# Designing a minibinder against ribosomal protein uL11

The starting design is a 63-residue, three-helix minibinder that lies across both the strands and the helices of its target, large ribosomal subunit protein uL11 from Brachyspira hyodysenteriae. All structures and binding effects here are computed rather than measured.

Target sequence: MAKKVVGIVKVRIPGGEATPAPPLGPALGQKQIQIAAFVKDFNAKTSKMKGQLLNTYITVYEDKTYTFVTKGTSTSTLIKKKLGIEKGSGEPNKTKVATINQKQLEEIAQEKMAYMSANDIEAAKKIVAGTARAMGIKVE

Starting binder: SREDLFVEILILFMFWLFDNKGDDEEDGGIKYLDEFAEVAHKAFGFSKEELEEFKEWYKERVQ

In silico complex, binder last:
């Protein structure tokens, strides 16, 4: 059975340092989420991102469960690092300077999943593949 | 299911916002929905009908 989404909450949260204090606690309390559980989950997922204020979207389901995604290293940056390139589509008259294969896609997708509370690797791979195409990179 | 489809599109929208629109989307990205829908249709293959339904579904749920 697919759970119905009843709300989507945008918050900015310090990485690794979420607390139940305002503004986070009241925002989640209005949706009846278990705030302490969220704080624990978020801080565990973002423990290496201290010092960053992270835009975070929290998806709230009818059974009061949640998922979240948080802003991290951009997908284009991860692709550039994986392929060792500085410019994706910036070179004149170049059409496909690099190719990304399914193994590389999966590796990058797993890195993106660190910014998601619960995720589907296939969804993350679609995001990476779409971004690569937009950069002018051939996807095998 | 239709809800599973919208959650898939939602995750794509969130990461697209993070990658493309910088730091301060004041309305949860509502002003970018039309731009996103064009990208999602062309680059990811969602139908125009699916994306129009997603836009209304999202607007009803975002704070």
């Amino acid at each position: 059975m697919a759970k119905k989404v009843v709300g989507i909450v945008k918050v900015r949260i310090p990485g690794g340092e979420a607390t139940p204090a305002p503004p986070l606690g009241p925002a989640l309390g209005q949706k009846q989420i278990q705030i302490a559980a969220f704080v624990k989950d978020f801080n565990a997922k973002t423990s290496k991102m201290k010092g960053q204020l992270l835009n975070t979207y929290i998806t709230v389901y009818e059974d009061k469960t949640y998922t979240f995604v948080t802003k991290g290293t951009s997908t284009s940056t991860l692709i550039k690092k994986k392929l060792g390139i500085e410019k994706g589509s910036g070179e004149p008259n170049k059409t496909k300077v690099a190719t990304i294969n399914q193994k590389q896609l999966e590796e990058i997708a797993q890195e993106k999943m660190a910014y998601m509370s619960a995720n589907d690797i296939e969804a993350a791979k679609k995001i990476v593949a779409g971004t690569a195409r937009a950069m002018g990179i051939k996807v095998e | 299911s239709r809800e599973d489809l919208f959650v898939e599109i939602l995750i794509l929208f969130m990461f697209w916002l993070f990658d493309n629109k910088g730091d301060d989307e004041e309305d949860g990205g509502i002003k970018y929905l039309d731009e996103f829908a064009e990208v999602a249709h062309k680059a990811f293959g969602f139908s125009k009908e699916e994306l129009e339904e997603f836009k209304e579904w999202y607007k009803e749920r975002v704070q």

The binder's first helix runs from the target's Ile8 and Tyr57 across to Met116 and Ile127, and the acidic loop after it meets the target's Lys10 and Arg12. The second helix touches target Gly130, while the third lies along target Val5 and Ile8. Each variant mutates the parent sequence, meaning the best binder so far, and is compared with it.

1. What do F18K and E25F do together? Phe18 in the first helix rests on the target's Asn55, Tyr57 and Val69 through Lys71, while Glu25 in the loop salt-bridges target Lys10 and hydrogen-bonds to Tyr57. Predicted binding is far weaker. No reliable pose emerges, so lost aromatic packing and charge pairing are only plausible causes.

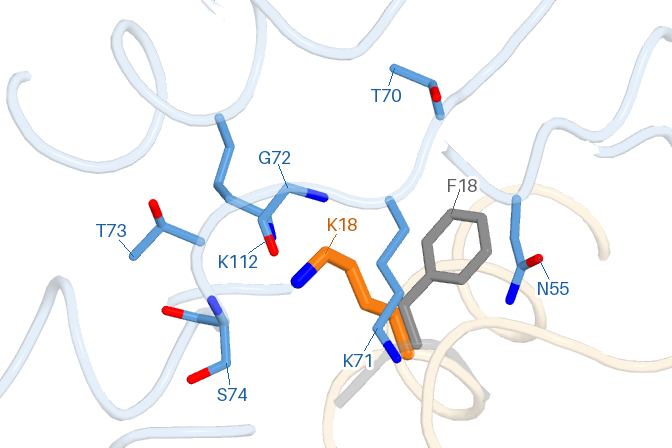
F18K laid onto the earlier pose near target Asn55 and Lys71, with the old side chain gray, the new one orange and target residues blue. The close-ups each come from a single predicted structure, whose polar contacts are dashed; the text goes by what most predictions agree on, which may be fewer bonds.

2. How about G28Y with F44Y? Gly28 in the loop only grazes target Tyr57, and Phe44 in the second helix sits against target Gly130. Predicted affinity increases, and both mutations enter the parent sequence. Tyr28 covers the target's Val9, Lys10 and Tyr57 and hydrogen-bonds to the Lys10 backbone, while Tyr44 adds a hydrogen bond to target Thr131. Either could explain the gain, which comes even as binder Glu25 trades target Lys10 for Arg12 as its salt-bridge partner.

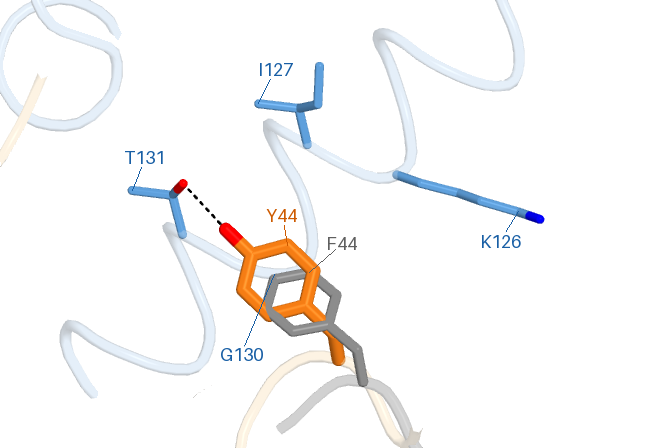
F44Y beside target Ile127, Gly130 and Thr131.

3. What happens with L12F and D23Y? Leu12 in the first helix touches target Ile127, and Asp23 in the loop salt-bridges target Arg12 and hydrogen-bonds to Asn55. The pair is predicted to be harmful. Phe12 adds target Lys126 and Tyr23 spreads over target Lys10 through Arg12, but this packing may not repay the lost polar bonds.

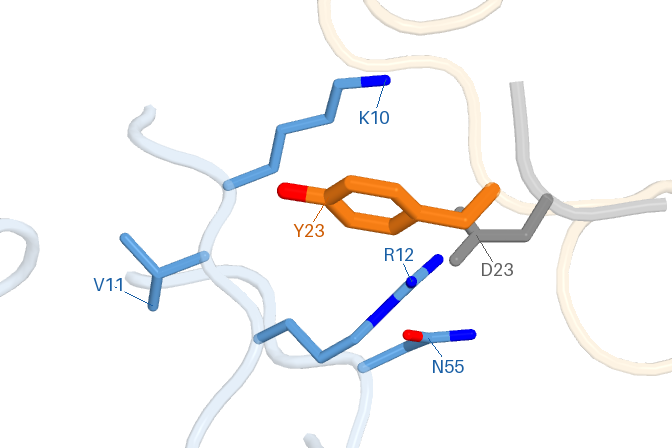
D23Y among target Lys10, Val11, Arg12 and Asn55.

4. How does R61Y fare in the third helix? Arg61 lies against the target's Val5 and Ile8, hydrogen-bonding to both backbones. Predicted affinity decreases. Tyr61 reaches more of the strand but loses the backbone-to-backbone bond with target Ile8, which may matter more than added surface.

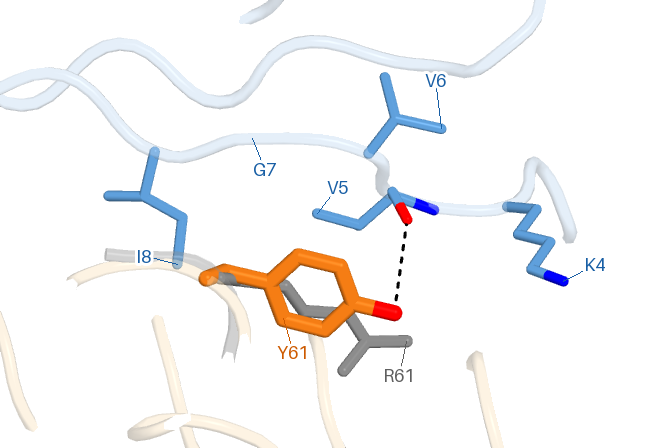
R61Y along target Lys4 through Ile8.

5. What follows from D24Q and E25Y in the loop? The backbone of Asp24 hydrogen-bonds to target Lys10, and Glu25 pairs with target Arg12. The change is computed to be unfavorable. Tyr25 hydrogen-bonds to the target's Lys10 and Tyr57, but Gln24 finds no lasting partner. Removing two negative charges beside a basic patch is a likely cost.

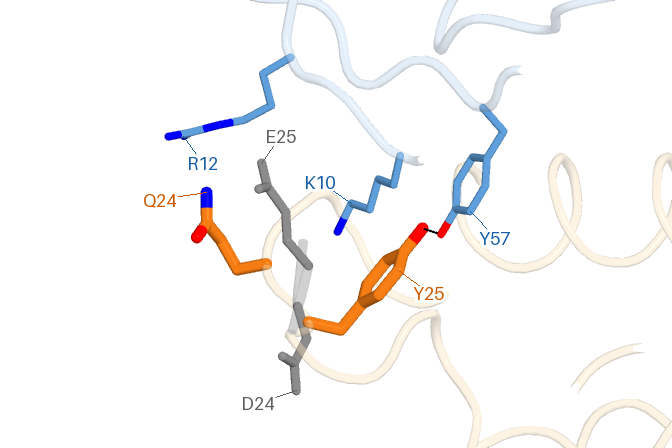
E25Y and D24Q near target Lys10, Arg12 and Tyr57, with the old binder laid onto the new pose.

6. And L10W with E25Q? Leu10 in the first helix contacts target Ile8, while Glu25 lies against target Lys10 and Arg12. Predicted binding is weaker. Trp10 reaches the target's Tyr57 and Thr59, but Gln25 gives up the Arg12 salt bridge. Packing at target Thr75 and Ala134 also disappears, suggesting that the binder sits a little differently.

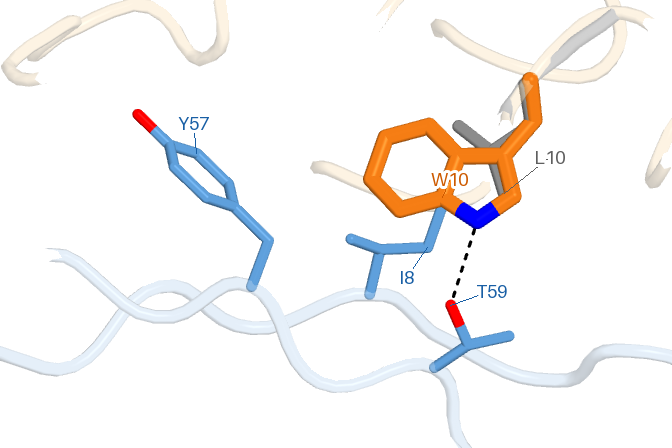
L10W beside target Ile8, Tyr57 and Thr59.

7. What is the effect of D24F plus A43E? Asp24 bonds through its backbone to target Lys10, and Ala43 in the second helix meets target Ala134. Predicted affinity decreases sharply. The binder cannot be placed with confidence, so contacts offer no explanation, though glutamate might crowd a spot that suits alanine.

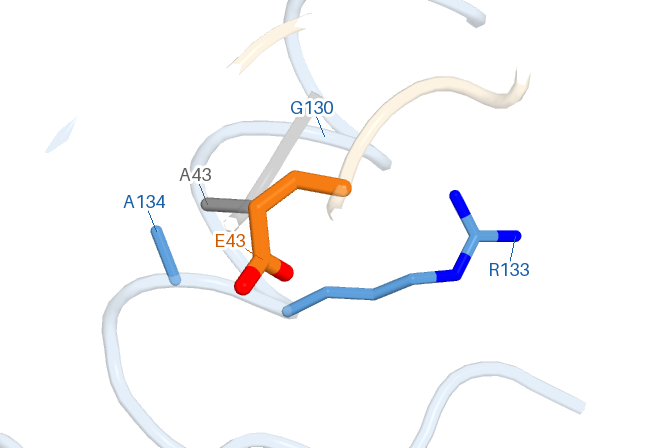
A43E near target Gly130, Arg133 and Ala134.

8. How do L12F and F18Y combine? Leu12 touches target Ile127, and Phe18 lies across the target's strands at Tyr57 and Val69. Together they are predicted to be harmful. Tyr18 keeps its packing and hydrogen-bonds to the backbones of target Asn55 and Val69, while Phe12 again adds target Lys126. These contacts do not explain the loss, although L12F also appears in variant 3, hinting that bulk there is unwelcome.

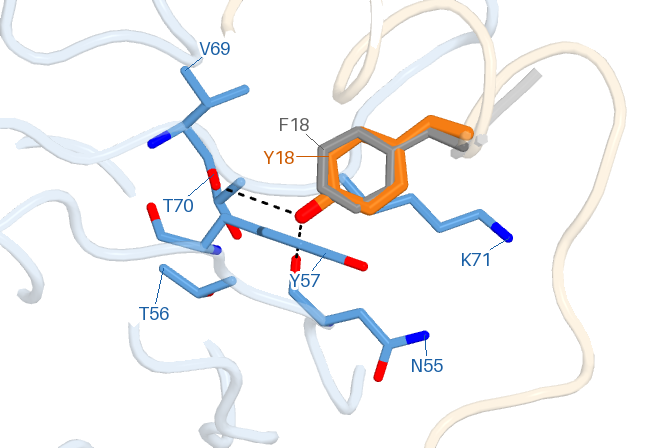
F18Y against target Asn55, Tyr57, Val69 and Lys71.

9. What does F15R do in the first helix? Phe15 sits among the target's Val69, Lys112, Tyr115, Met116 and Ile127. The mutation is computed to be unfavorable. Arg15 hydrogen-bonds to the backbone of target Thr70, but it puts a positive charge near Lys112 in a largely nonpolar pocket, which probably outweighs that bond.

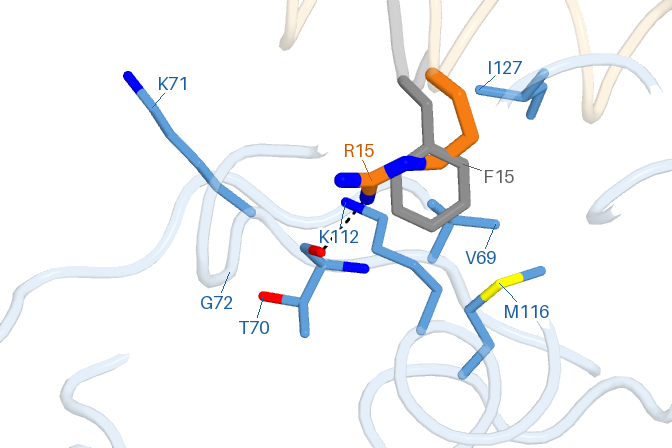
F15R among target Val69, Thr70, Lys112 and Ile127.

10. What if two acids swap lengths, with E3D and D19E? At opposite ends of the first helix, Glu3 touches target Lys4 and bonds to the Val5 backbone, while Asp19 touches target Ser74 and hydrogen-bonds to Thr75. Predicted binding weakens. Glu19 keeps those contacts and gains a salt bridge to target Lys112, but Asp3 loses target Lys4, and binder Phe18 leaves target Val69. Reach may matter at either position.

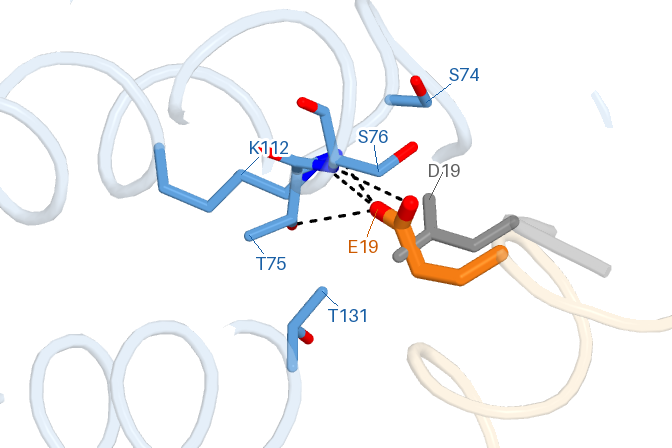
D19E beside target Ser74, Thr75 and Lys112.

11. How does E25D compare? Glu25 rests on target Lys10 and salt-bridges Arg12. Predicted affinity is about the same, and the parent sequence stays. Asp25 pairs with target Lys10 instead and hydrogen-bonds to Tyr57, apparently an even trade.

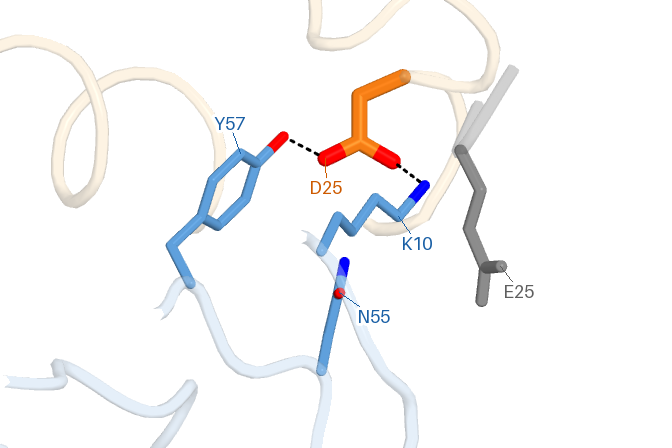
E25D near target Lys10, Asn55 and Tyr57, with the old binder laid onto the new pose.

12. What about F15L? Phe15 occupies the pocket between the target's Val69, Met116 and Ile127. The swap is predicted to be harmless, though it is not kept. Leu15 retains only target Val69 and Ile127, but binder Leu12 gains packing and binder Asp19 pairs with target Lys112, which may compensate.

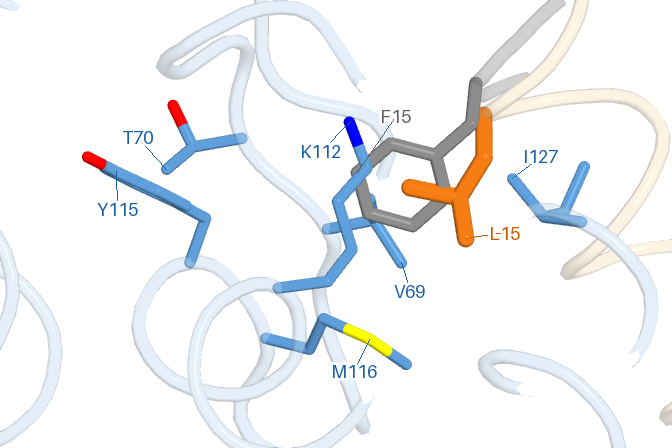
F15L among target Val69, Lys112, Tyr115, Met116 and Ile127.

13. Where do F15W and D19N lead? Phe15 sits in that same pocket, and Asp19 hydrogen-bonds to both the backbone and side chain of target Thr75. Predicted affinity decreases. Trp15 keeps most pocket contacts, whereas Asn19 hardly reaches target Ser74 and Thr75. A carboxylate suits the exposed backbone amides where a helix begins, so neutralizing it is a plausible cause.

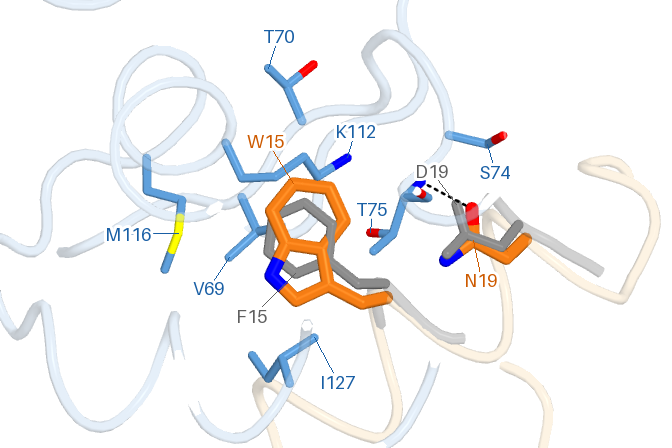
F15W and D19N near target Ser74, Thr75, Lys112 and Met116.

14. What comes of L12A with F15W? Leu12 and Phe15, a helical turn apart, both touch target Ile127. Predicted binding is stronger, and both mutations join the parent sequence. Ala12 still meets Ile127, Trp15 leaves target Val69 and reaches Ala124, and binder Ile11 picks up target Met116. Alanine may make room for the larger ring, but this variant also retains Asp19, unlike the previous one, so the credit cannot be assigned.

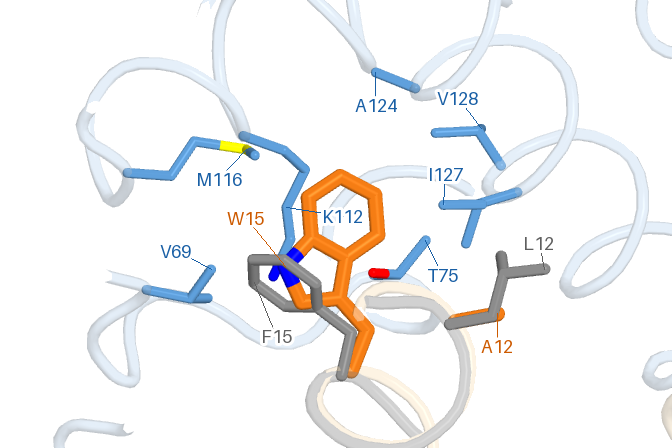
F15W and L12A among target Lys112, Met116, Ala124 and Ile127.

15. How do I11T and Y28L fare? Ile11 in the first helix contacts target Met116 and Ile127, while Tyr28 covers target Val9 and Lys10 and bonds to the latter's backbone. The pair is computed to be unfavorable. Thr11 loses target Met116, and Leu28 loses both target Val9 and the hydrogen bond. Either loss could be responsible.

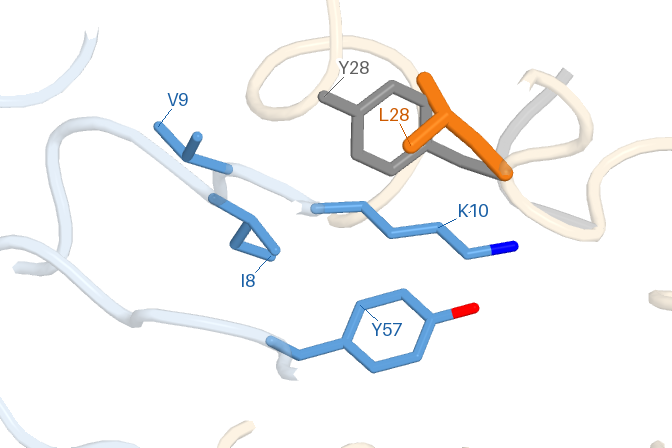
Y28L beside target Val9, Lys10 and Tyr57.

16. What do E3V and D19L bring? Glu3 and Asp19 hydrogen-bond to the backbones of target Val5 and Thr75, respectively. They give much weaker predicted binding once mutated, with no dependable pose. Neither new side chain can hydrogen-bond, so the first helix may lose an anchor at each end.

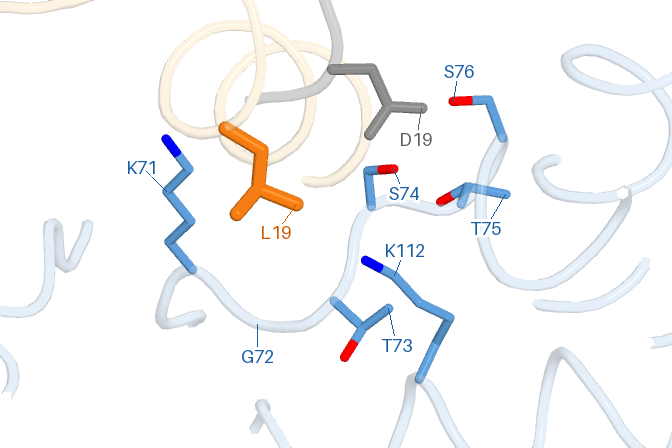
D19L laid onto the earlier pose near target Ser74, Thr75 and Lys112.

17. And L10V with M14L? On the first helix, Leu10 touches target Ile8, and Met14 touches target Tyr57 and Val69. Predicted affinity is essentially unchanged, and neither mutation is kept. Val10 holds its contact, and Leu14 loses target Val69 while binder Tyr28 regains target Tyr57. These nonpolar exchanges seem to balance.

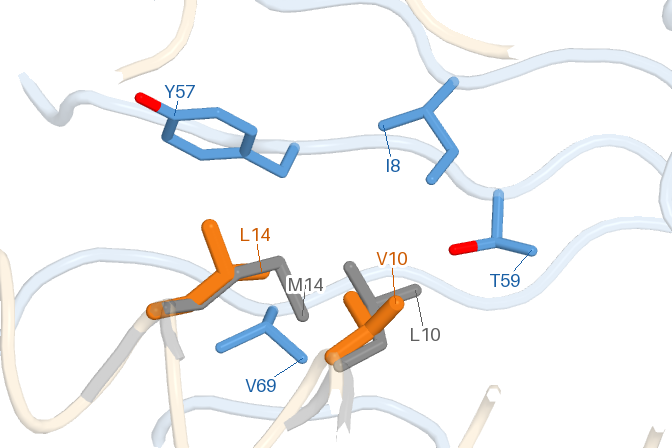
M14L and L10V against target Ile8, Tyr57 and Val69.

18. What does M14I do alone? Met14 spans the target's Tyr57 and Val69. The mutation is predicted to be helpful and enters the parent sequence. Ile14 touches the same residues, so contacts alone do not explain the gain. Perhaps a less flexible side chain gives up less freedom on binding while, unlike leucine, still reaching both.

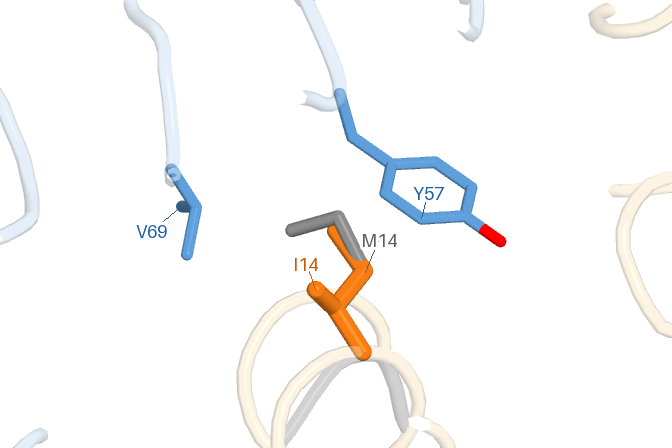
M14I against target Tyr57 and Val69.

19. What happens with S1G and Y58K? Ser1 at the binder's tip only brushes target Ala2, and Tyr58 in the third helix leans on target Ile8. Predicted affinity falls steeply. Gly1 makes no lasting contact, Lys58 scarcely reaches target Ile8, and binder Tyr28 loses its packing on target Val9 and its bond to Lys10. Tyr58 may support the loop as well as cover the strand, though its role is not isolated here.

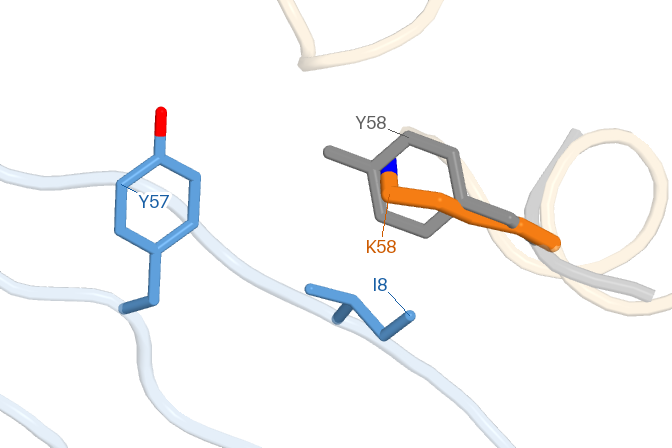
Y58K near target Ile8 and Tyr57.

The best design overall is variant 18, which carries L12A, M14I, F15W, G28Y and F44Y. Its predicted binding is far stronger than that of the starting design, and its interface is modelled with confidence.

Final binder: SREDLFVEILIAFIWWLFDNKGDDEEDYGIKYLDEFAEVAHKAYGFSKEELEEFKEWYKERVQ

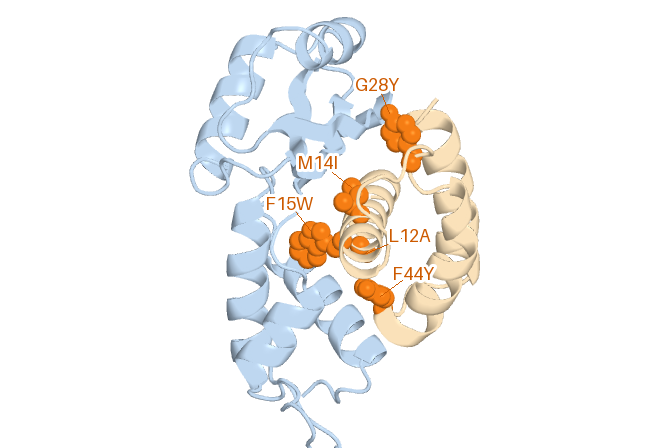
The final complex, with the target pale blue, the binder pale orange and side chains that differ from the start as orange spheres.

The predictions favor a first helix with a nonpolar face: Ile14 and Phe18 over target Tyr57, and Ile11 and Trp15 against target Met116 and Ile127, with a small Ala12 alongside. Acidic residues flank this face, Glu3 at the backbone of target Val5 and Asp19 at target Thr75. They also favor an acidic loop near target Lys10 and Arg12, with either Glu or Asp at binder position 25. The binder's Tyr28 and Tyr44, introduced together, each combine packing with a hydrogen bond, while its Tyr58 and Arg61 hold the target strand at Ile8.

The predictions argue against positive charge at binder position 15 and tyrosine at 61. On the less direct evidence of paired mutations, they also discourage lysine at 18 or 58, phenylalanine at 12, glutamate at 43, and removing the acids at 19 or in the loop, even when the replacement touches more of the target.